The target was a YolD-like family protein from Paenibacillus.

Target sequence: MNKLPNDRGNRKWTSLFIPEHRERLQEWILAQDDIPRPILGTDQLDELNYAIHQHLQDHQPVTISYYKNKRIQRLRGILHSCDPHARVLVVYDIDYEPVRIQLADILSIAP

Starting binder sequence: QEEEEEEEEELERIFSAALERGGVRNAVYQFLFLRQYRPSPLAKRVFRRVLRERAGVSPDEALRLVVRARLAQ

The two are predicted to dock like this:
């Protein structure tokens, strides 16, 4: 996991530090918000599988964390259906919109 | 904007009347099928507000009802 530079916020010590350099540093820092794909252990995967089957049946509202676009995304909604061949979970979010989440991208499911 | 305010008032009347005539299930039906396509962000806000304020239905329960209606499709 990348660290942000250990910067004391001291760019103000030089007025000759060109503004374009400061903007490029800020862009580089913002790109560091990306994270590598988390790796789940076997027990975590078993818990997810159990939770998916349970909540497909009881339609209890849940919060789902999943990996997309190099970031952790969060969604509150209700599991609607699962396509095991496409390996996709269909979840309806708080705005009543279907969201399709790859099963492999799911990190956690909690009420 | 005055057009959005008029639409909001109309939507509130529609969902409230549906609730009075056929309960929460009828309000869900009107929300899902009142417009030919997807409900607008405005319709979603009004639907949520009417169910909460007039029927005591929480946002989570409203979502459950919407999902169950979609499954019956």
């Amino acid at each position: 996991m990348n660290k942000l530079p250990n910067d004391r916020g001291n760019r103000k010590w030089t007025s000759l530090f060109i503004p374009e350099h400061r903007e490029r540093l800020q862009e580089w820092i913002l790109a560091q918000d990306d994270i590598p794909r988390p790796i789940l252990g076997t027990d975590q995967l078993d818990e997810l599988n159990y939770a998916i089957h349970q909540h497909l049946q009881d339609h209890q509202p849940v919060t789902i964390s999943y990996y997309k676009n190099k970031r952790i995304q969060r969604l509150r909604g209700i599991l609607h259906s699962c396509d095991p061949h496409a390996r996709v979970l269909v979840v309806y979010d708080i705005d009543y919109e279907p969201v399709r989440i790859q099963l492999a991208d799911i990190l956690s499911i909690a009420p | 904007q005055e057009e959005e305010e008029e639409e909001e008032e109309e939507l509130e009347r529609i969902f409230s009347a549906a609730l009075e005539r056929g309960g929460v299930r009828n309000a869900v039906y009107q929300f899902l099928f009142l417009r030919q396509y997807r409900p607008s962000p405005l319709a979603k806000r009004v639907f949520r507000r009417v169910l909460r304020e007039r029927a005591g239905v929480s946002p989570d329960e409203a979502l459950r009802l919407v999902v169950r209606a979609r499954l019956a499709q």

All structures and outcomes described here came from computational prediction, and no affinity was measured.

## Step 1: R38A

The predicted binding outlook for R38A was strongly negative. In the starting design, which served as the first parent, Arg38 lay in a loop and formed a salt bridge with the target's Glu97. Alanine has neither the charge nor the reach for that pairing, and the variant could not be placed reliably on the target. The bridge may therefore have helped to anchor the binder, and Arg38 was retained.

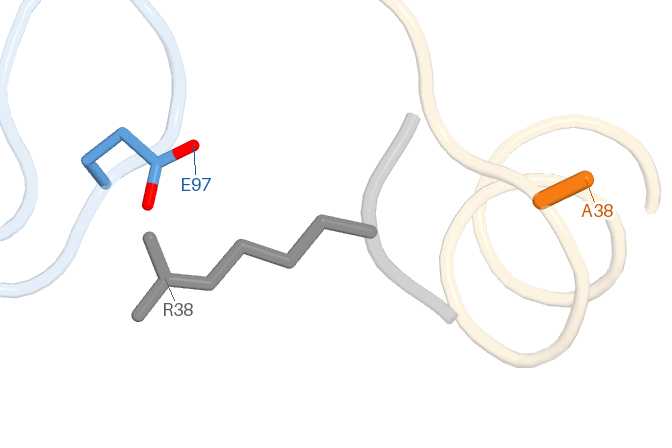
R38A beside the target's Glu97, with the variant laid onto the parent's pose, the old side chain in gray, the new one in orange and the target residue in blue. Dashes in these pictures mark polar contacts in a single prediction; the discussion ignores those that don't recur across predictions.

## Step 2: K44R and R64Q

The K44R and R64Q form of the binder was predicted to grip the target far less tightly. The parent's Lys44, in helix 3, lay against the target's Asp95 and Tyr96, hydrogen-bonded to the Asp95 backbone and formed a salt bridge with Glu97. The parent's Arg64, in helix 4, bonded to the backbone of the target's His59 and touched its Ile78. No dependable complex emerged for the variant, which was discarded, and neither substitution could be blamed individually.

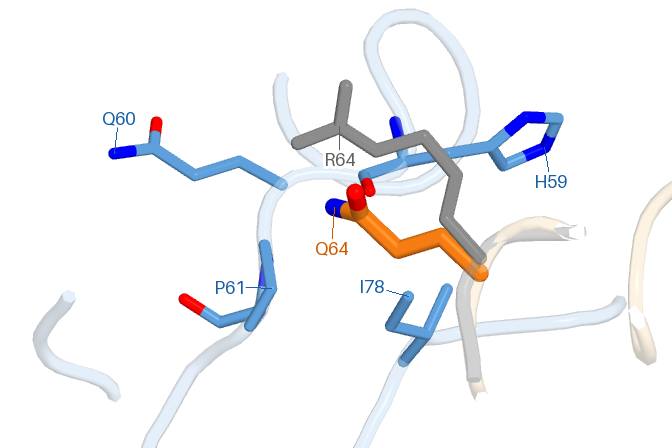
R64Q, superimposed on the parent's pose, with the target's His59, Gln60, Pro61 and Ile78.

## Step 3: D60E

On this target, D60E was computed to be a probable improvement. The binder's Asp60, in helix 4, rested against the target's Pro61 and formed a salt bridge with its Arg76, and glutamate preserved both interactions. The extra methylene may have let the acid reach its partner more comfortably, although the contacts themselves did not explain the gain. The variant became the parent.

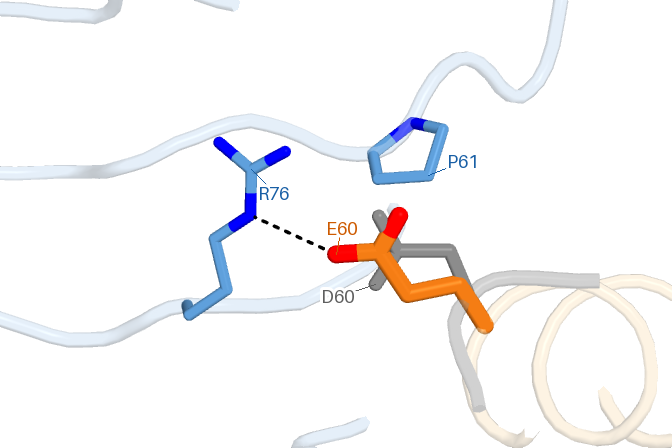
D60E next to Pro61 and Arg76 of the target.

## Step 4: K44T

With K44T in place, the modelled binder fell far short of the parent and was set aside. Its position on the target became uncertain. The binder's Lys44 had run alongside the target's Asp95, Tyr96 and Glu97, supplying a backbone hydrogen bond and a salt bridge. Threonine, being short, branched and uncharged, was presumably unable to span this acidic stretch.

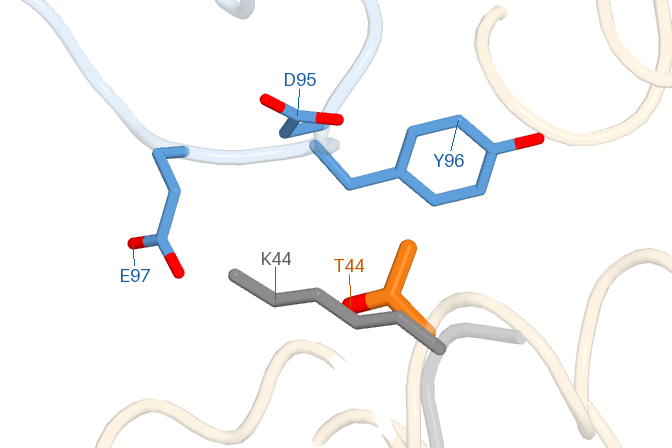
K44T with the target's Asp95, Tyr96 and Glu97.

## Step 5: R70T

For R70T, the computed binding outlook was markedly unfavorable, and the parent was kept. Arg70, in binder helix 4, leaned on the target's Tyr92. Threonine maintained that contact and added a hydrogen bond to the target's His80, while the binder's Arg35 gained one to the backbone of the target's Tyr96. These contacts did not account for the decline, but they showed that added hydrogen bonds need not improve a design.

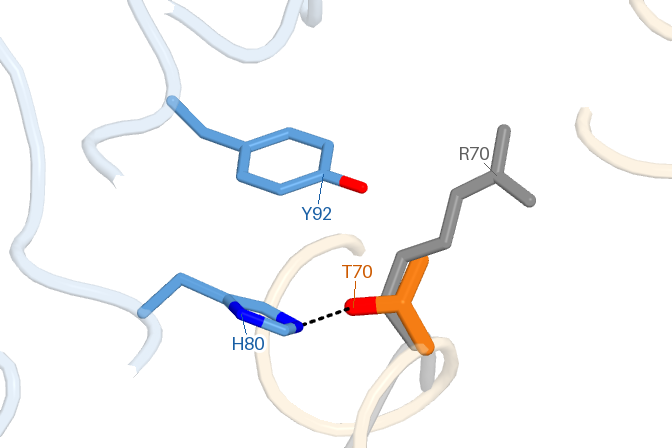
R70T near the target's His80 and Tyr92.

## Step 6: A62M

The A62M form was predicted to hold the target much more tightly. Ala62, in binder helix 4, had only grazed the target's Tyr96, whereas methionine settled against it, and the binder's Arg48 also came into contact with that tyrosine. A long, flexible, nonpolar side chain probably filled space beside the ring that alanine had left open. The gain came although the binder's Glu60 lost its bridge to the target's Arg76, and the binder's Arg64 its contact with the target's Ile78. A62M was carried forward.

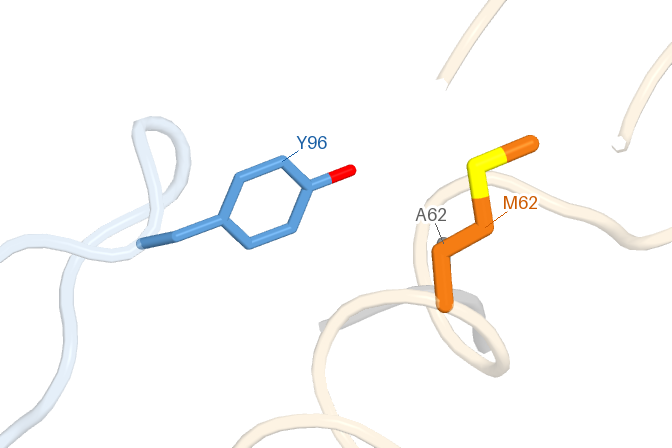
A62M alongside the target's Tyr96.

## Step 7: E20R

Against the target, E20R was modelled as a probable wash. Position 20 lay in binder helix 1, where neither glutamate nor arginine made a lasting contact with the target. That lack of involvement likely explained why even a charge reversal mattered so little. The parent kept its glutamate.

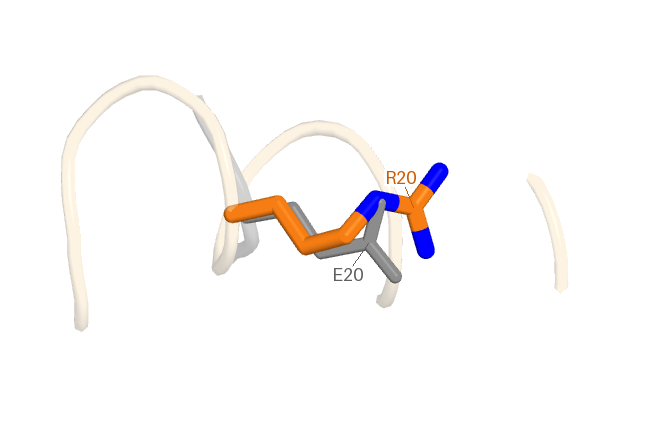
E20R, with no target residue near enough to be drawn.

## Step 8: R64E

With R64E in place, the binder was expected to underperform the parent by a wide margin. Glutamate touched the target's Ile78 but gave up arginine's contact and backbone hydrogen bond with the target's His59, and the binder's Arg68 lost its own bond to that histidine. A restored bridge from binder Glu60 to target Arg76 and a new contact from binder Leu71 to target His59 did not compensate. Glutamate's inability to replace arginine as a hydrogen-bond donor was a plausible cause, and Arg64 stayed.

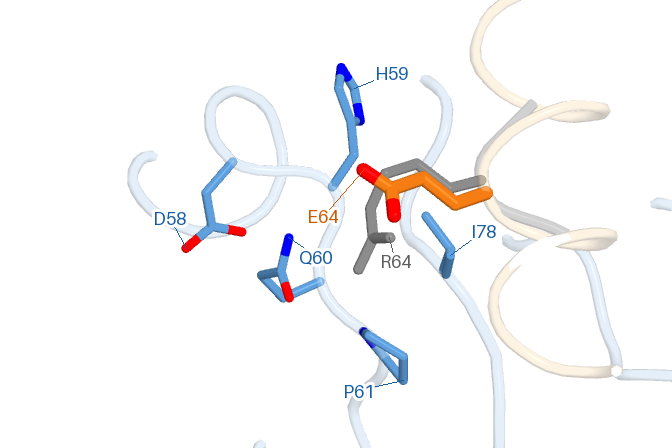
R64E among the target's Asp58, His59, Gln60, Pro61 and Ile78.

## Step 9: L63K

The modelled outlook for L63K binding was strongly negative. Leu63, in binder helix 4, nestled in a patch formed by the target's Gly77, Ile78, Tyr92, Asp93 and Tyr96. Lysine found no stable partner on the target, and the binder adopted a different placement. Burying a charge against this largely nonpolar surface was probably too costly, and the substitution was dropped.

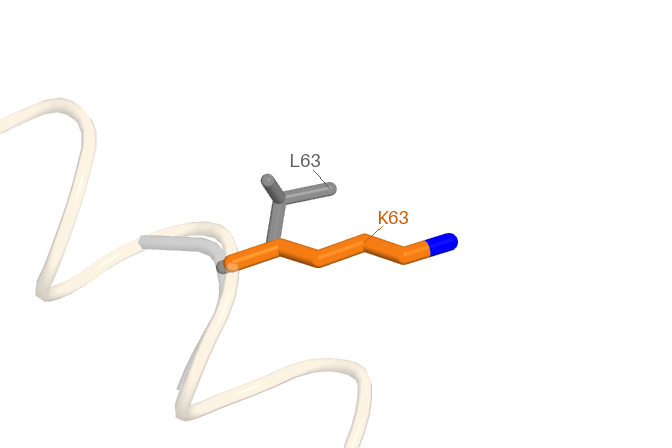
L63K, with the old binder laid onto the new pose and no target residue close enough to be drawn.

## Step 10: E60F

The E60F form of the binder was computed to grip far more weakly, and it was not retained. The parent's Glu60 lay against the target's Pro61, but with phenylalanine there no trustworthy arrangement of the complex was found. Since the bridge to the target's Arg76 was already absent from this parent, its loss could not be the explanation. A bulky, nonpolar ring may simply have suited the site poorly.

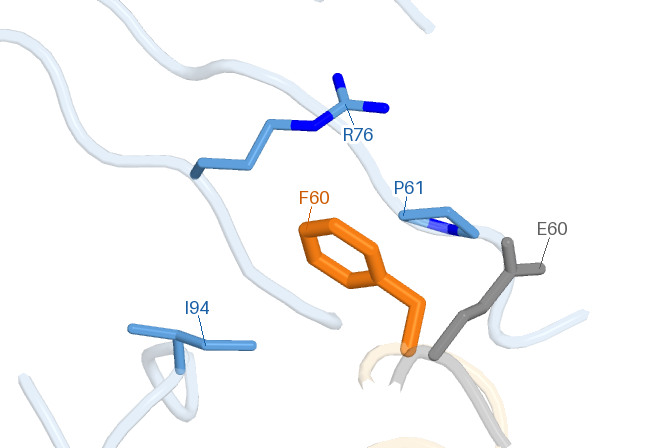
E60F with the target's Pro61, Arg76 and Ile94.

## Step 11: Y37E and R68Y

Together, Y37E and R68Y were predicted to be a probable improvement on the target. Position 37, in a binder loop, had no persistent target contact before or after. In binder helix 4, Tyr68 stayed against the target's His59 but lacked the hydrogen bond that arginine had made. An aromatic ring may have complemented the histidine well, but neither substitution was tried alone, so the credit could not be assigned. Both passed into the new parent.

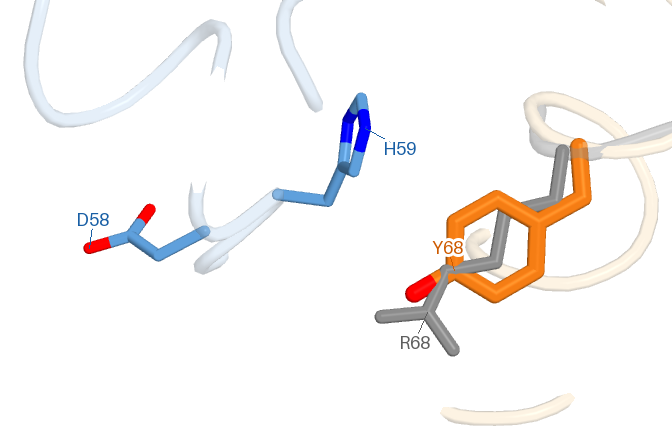
R68Y beside the target's Asp58 and His59.

## Step 12: F47I

With F47I in place, the binder appeared in the predictions to underperform the parent. Phe47, in binder helix 3, bordered the target's Tyr96, whereas isoleucine made no consistent contact. The binder's Lys44 also slipped off that tyrosine, although its Val66 gained a contact with the target's Tyr92. The smaller side chain seemed to leave the target's Tyr96 less well enclosed, and phenylalanine was kept.

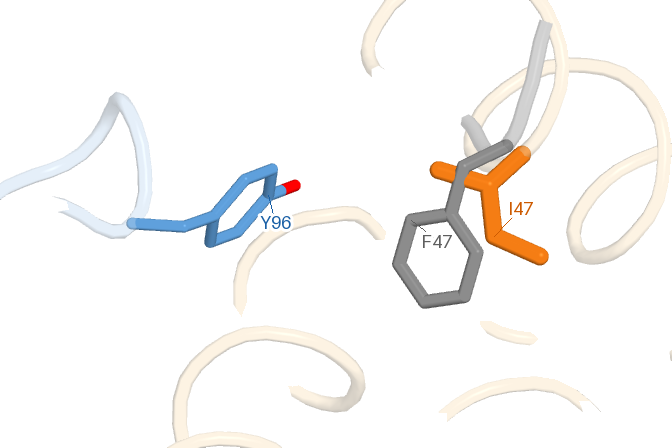
F47I near Tyr96 of the target.

## Step 13: R64F

The expected binding outlook for R64F was much poorer than the parent's. Phenylalanine lay against the target's His59 and Ile78 but could not hydrogen-bond to the His59 backbone. Elsewhere, binder Tyr68 left that histidine and binder Arg48 lost its bond to the backbone of target Ile94, while binder Lys44 gained a bridge to target Asp95. As with R64E, surface contact seemed a poor replacement for arginine's hydrogen bond, and the parent stood.

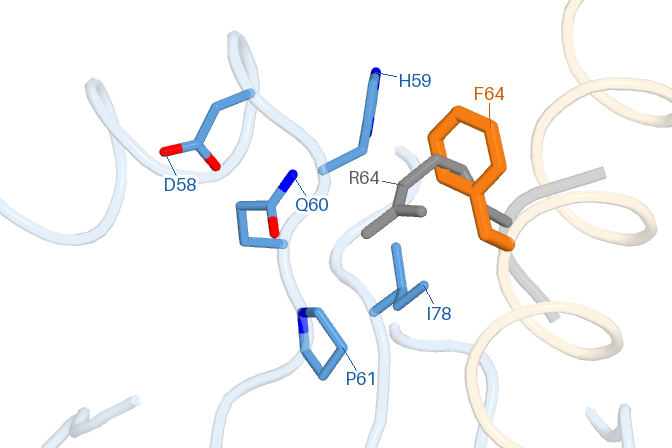
R64F with Asp58, His59, Gln60, Pro61 and Ile78 of the target.

## Step 14: R48K

The R48K form was predicted to grip the target less tightly. At this position in binder helix 3, lysine preserved the salt bridge with the target's Asp95 and the contact with its Tyr96, but lost the hydrogen bond to its Ile94 backbone. The binder's Lys44 also parted from the tyrosine. Charge alone was apparently insufficient, perhaps because arginine's broad guanidinium group can engage an acid and a backbone carbonyl together. Arg48 remained.

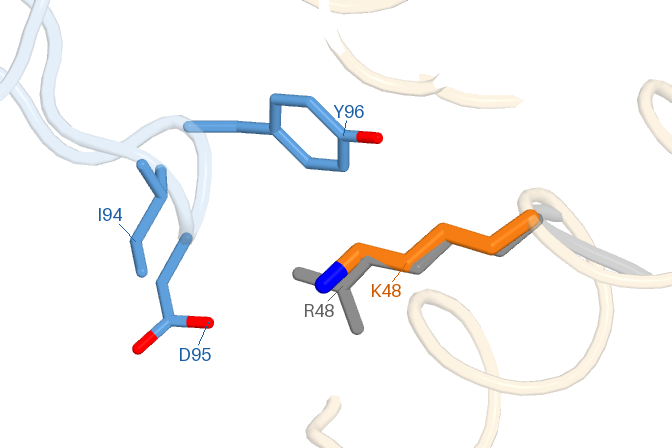
R48K beside the target's Ile94, Asp95 and Tyr96.

## Step 15: L63N

On the target, L63N was computed to be a severe impairment, and it was rejected. The binder's Leu63 had fitted among the target's Gly77, Ile78, Tyr92, Asp93 and Tyr96, whereas the asparagine variant had no well-defined binding mode. Asparagine is close to leucine in size but polar. Taken with L63K, this suggested that the patch required a hydrophobic side chain and disfavored even an uncharged polar one.

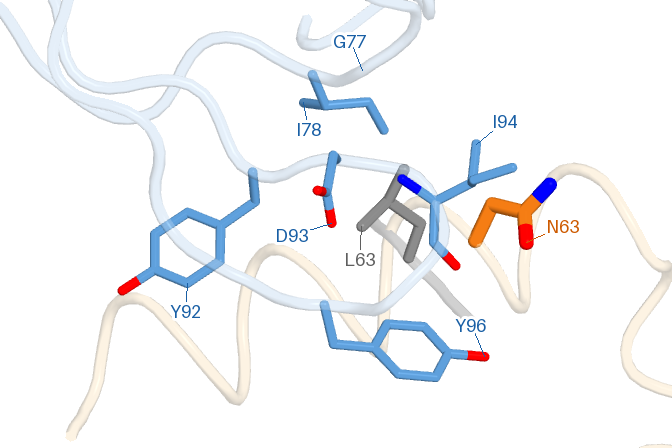
L63N, overlaid on the parent's pose, with the target's Gly77, Ile78, Tyr92, Asp93, Ile94 and Tyr96.

## Step 16: K44Y

With K44Y in place, the binder was predicted to trail the parent badly, and it could not be positioned with any certainty. Tyrosine offered bulk but lacked the flexible, charged arm with which the binder's Lys44 had reached the target's Asp95 backbone and Glu97. Threonine had fared similarly, as had arginine in combination with R64Q, so both the charge and the shape of lysine may have mattered. The parent was unchanged.

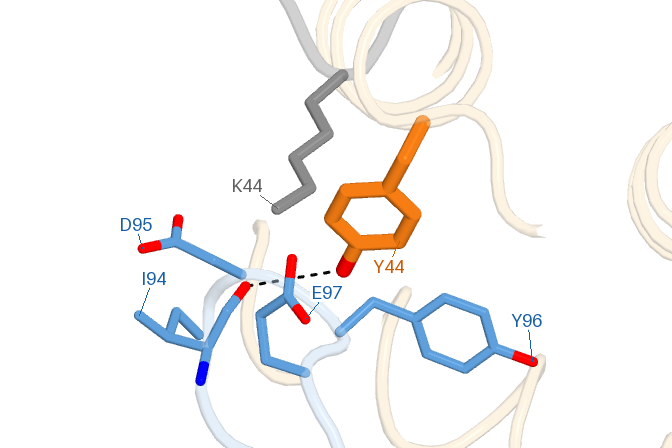
K44Y with the target's Ile94, Asp95, Tyr96 and Glu97.

## Step 17: L71E

The computed binding outlook for L71E was likely negative. Leu71, in binder helix 4, rested on the target's His80. Glutamate exchanged that contact for a hydrogen bond to the target's His59, and the binder's Lys44 lost touch with the target's Tyr96. Nonpolar cover for the target's His80 may have been worth more than the new polar interaction, and leucine was retained.

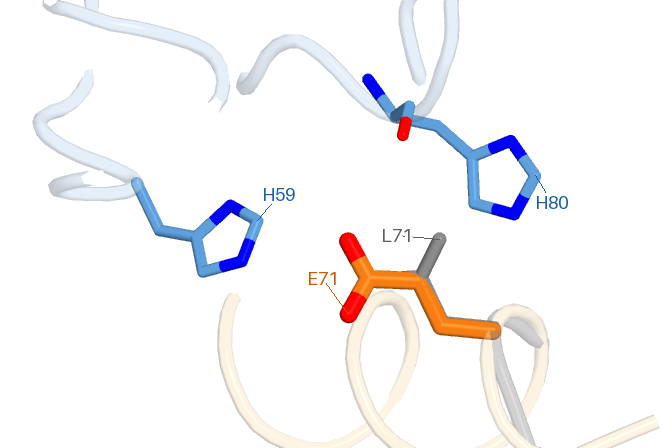
L71E near His59 and His80 of the target.

## Step 18: R38P and E60Q

The form carrying R38P and E60Q was expected to hold the target less firmly. Proline in the binder's loop only brushed the target's Glu97, with which arginine had formed a salt bridge, while the binder's Gln60 kept the contact with the target's Pro61. The lost bridge was a plausible cause in view of R38A, but the two effects could not be separated. Neither substitution was kept.

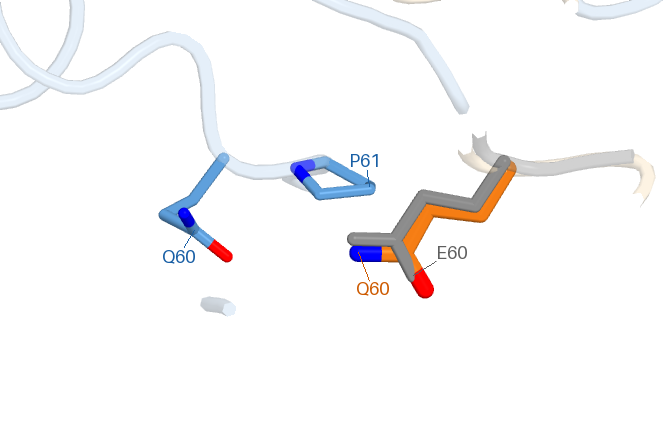
E60Q beside the target's Gln60 and Pro61.

## Step 19: F31Y

Against this target, F31Y was modelled as a large impairment. Phe31, in binder helix 2, sat against the target's Tyr96, which the new tyrosine scarcely reached. The binder's Arg38 and Lys44 both lost their bridges to the target's Glu97, and the lysine also lost its bond to the target's Asp95 backbone. A new bond from binder Arg35 to the backbone of target Tyr96 did not offset this. The added hydroxyl may have unsettled the surrounding network, and Phe31 was kept.

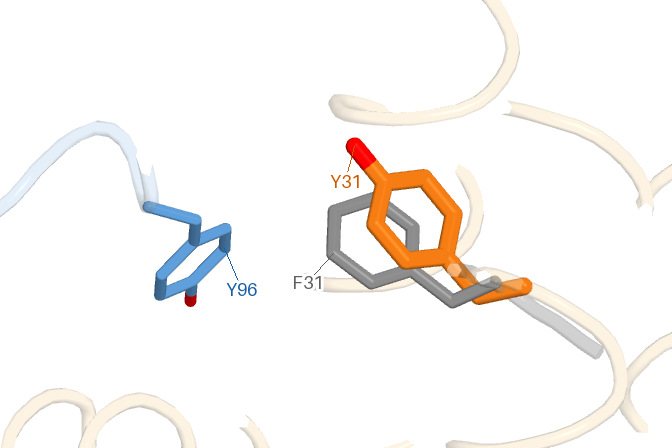
F31Y next to the target's Tyr96.

## The resulting design

The best design arose in step 11 and carried Y37E, D60E, A62M and R68Y. It was predicted to bind far better than the starting design, and its interface was modelled with confidence.

Final binder sequence: QEEEEEEEEELERIFSAALERGGVRNAVYQFLFLRQERPSPLAKRVFRRVLRERAGVSPEEMLRLVVYARLAQ

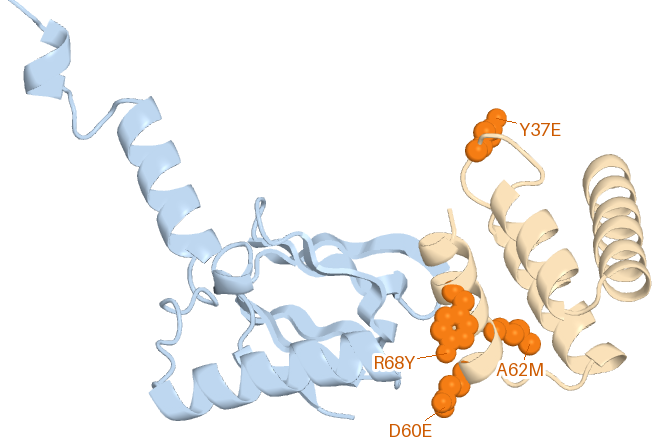
The whole final complex, with the target in pale blue, the binder in pale orange and the side chains that differ from the start as orange spheres.

## What the predictions favored

The predictions favored a binder that surrounded the target's Tyr96 with nonpolar side chains, here Phe31, Phe47, Met62, Leu63 and Val66. Enlarging binder position 62 to methionine gave the largest gain, and leucine at position 63 also reached the target's Ile78 and Tyr92. The binder's Val67, Arg70 and Leu71 extended the interface across the target's Ile78, His80 and Tyr92, although neither valine was varied.

Around this core, the predictions favored long, basic side chains on the binder: Arg38 and Lys44 for the target's Glu97, Arg48 for its Asp95 and Ile94 backbone, and Arg64 for its His59 backbone. Glutamate was the best residue tried at binder position 60, while the binder's Tyr68 was supported only together with Glu37.

The changes to avoid on the binder were polar residues at position 63, a hydroxyl on the ring at 31, isoleucine at 47, phenylalanine at 60, threonine at 70, an acid at 71, and replacement of the basic residues at 38, 44, 48 and 64. New hydrogen bonds repeatedly failed to make up for disturbed contacts, so the predictions favored adding nonpolar contact around the target's Tyr96 while leaving the neighboring charged network intact.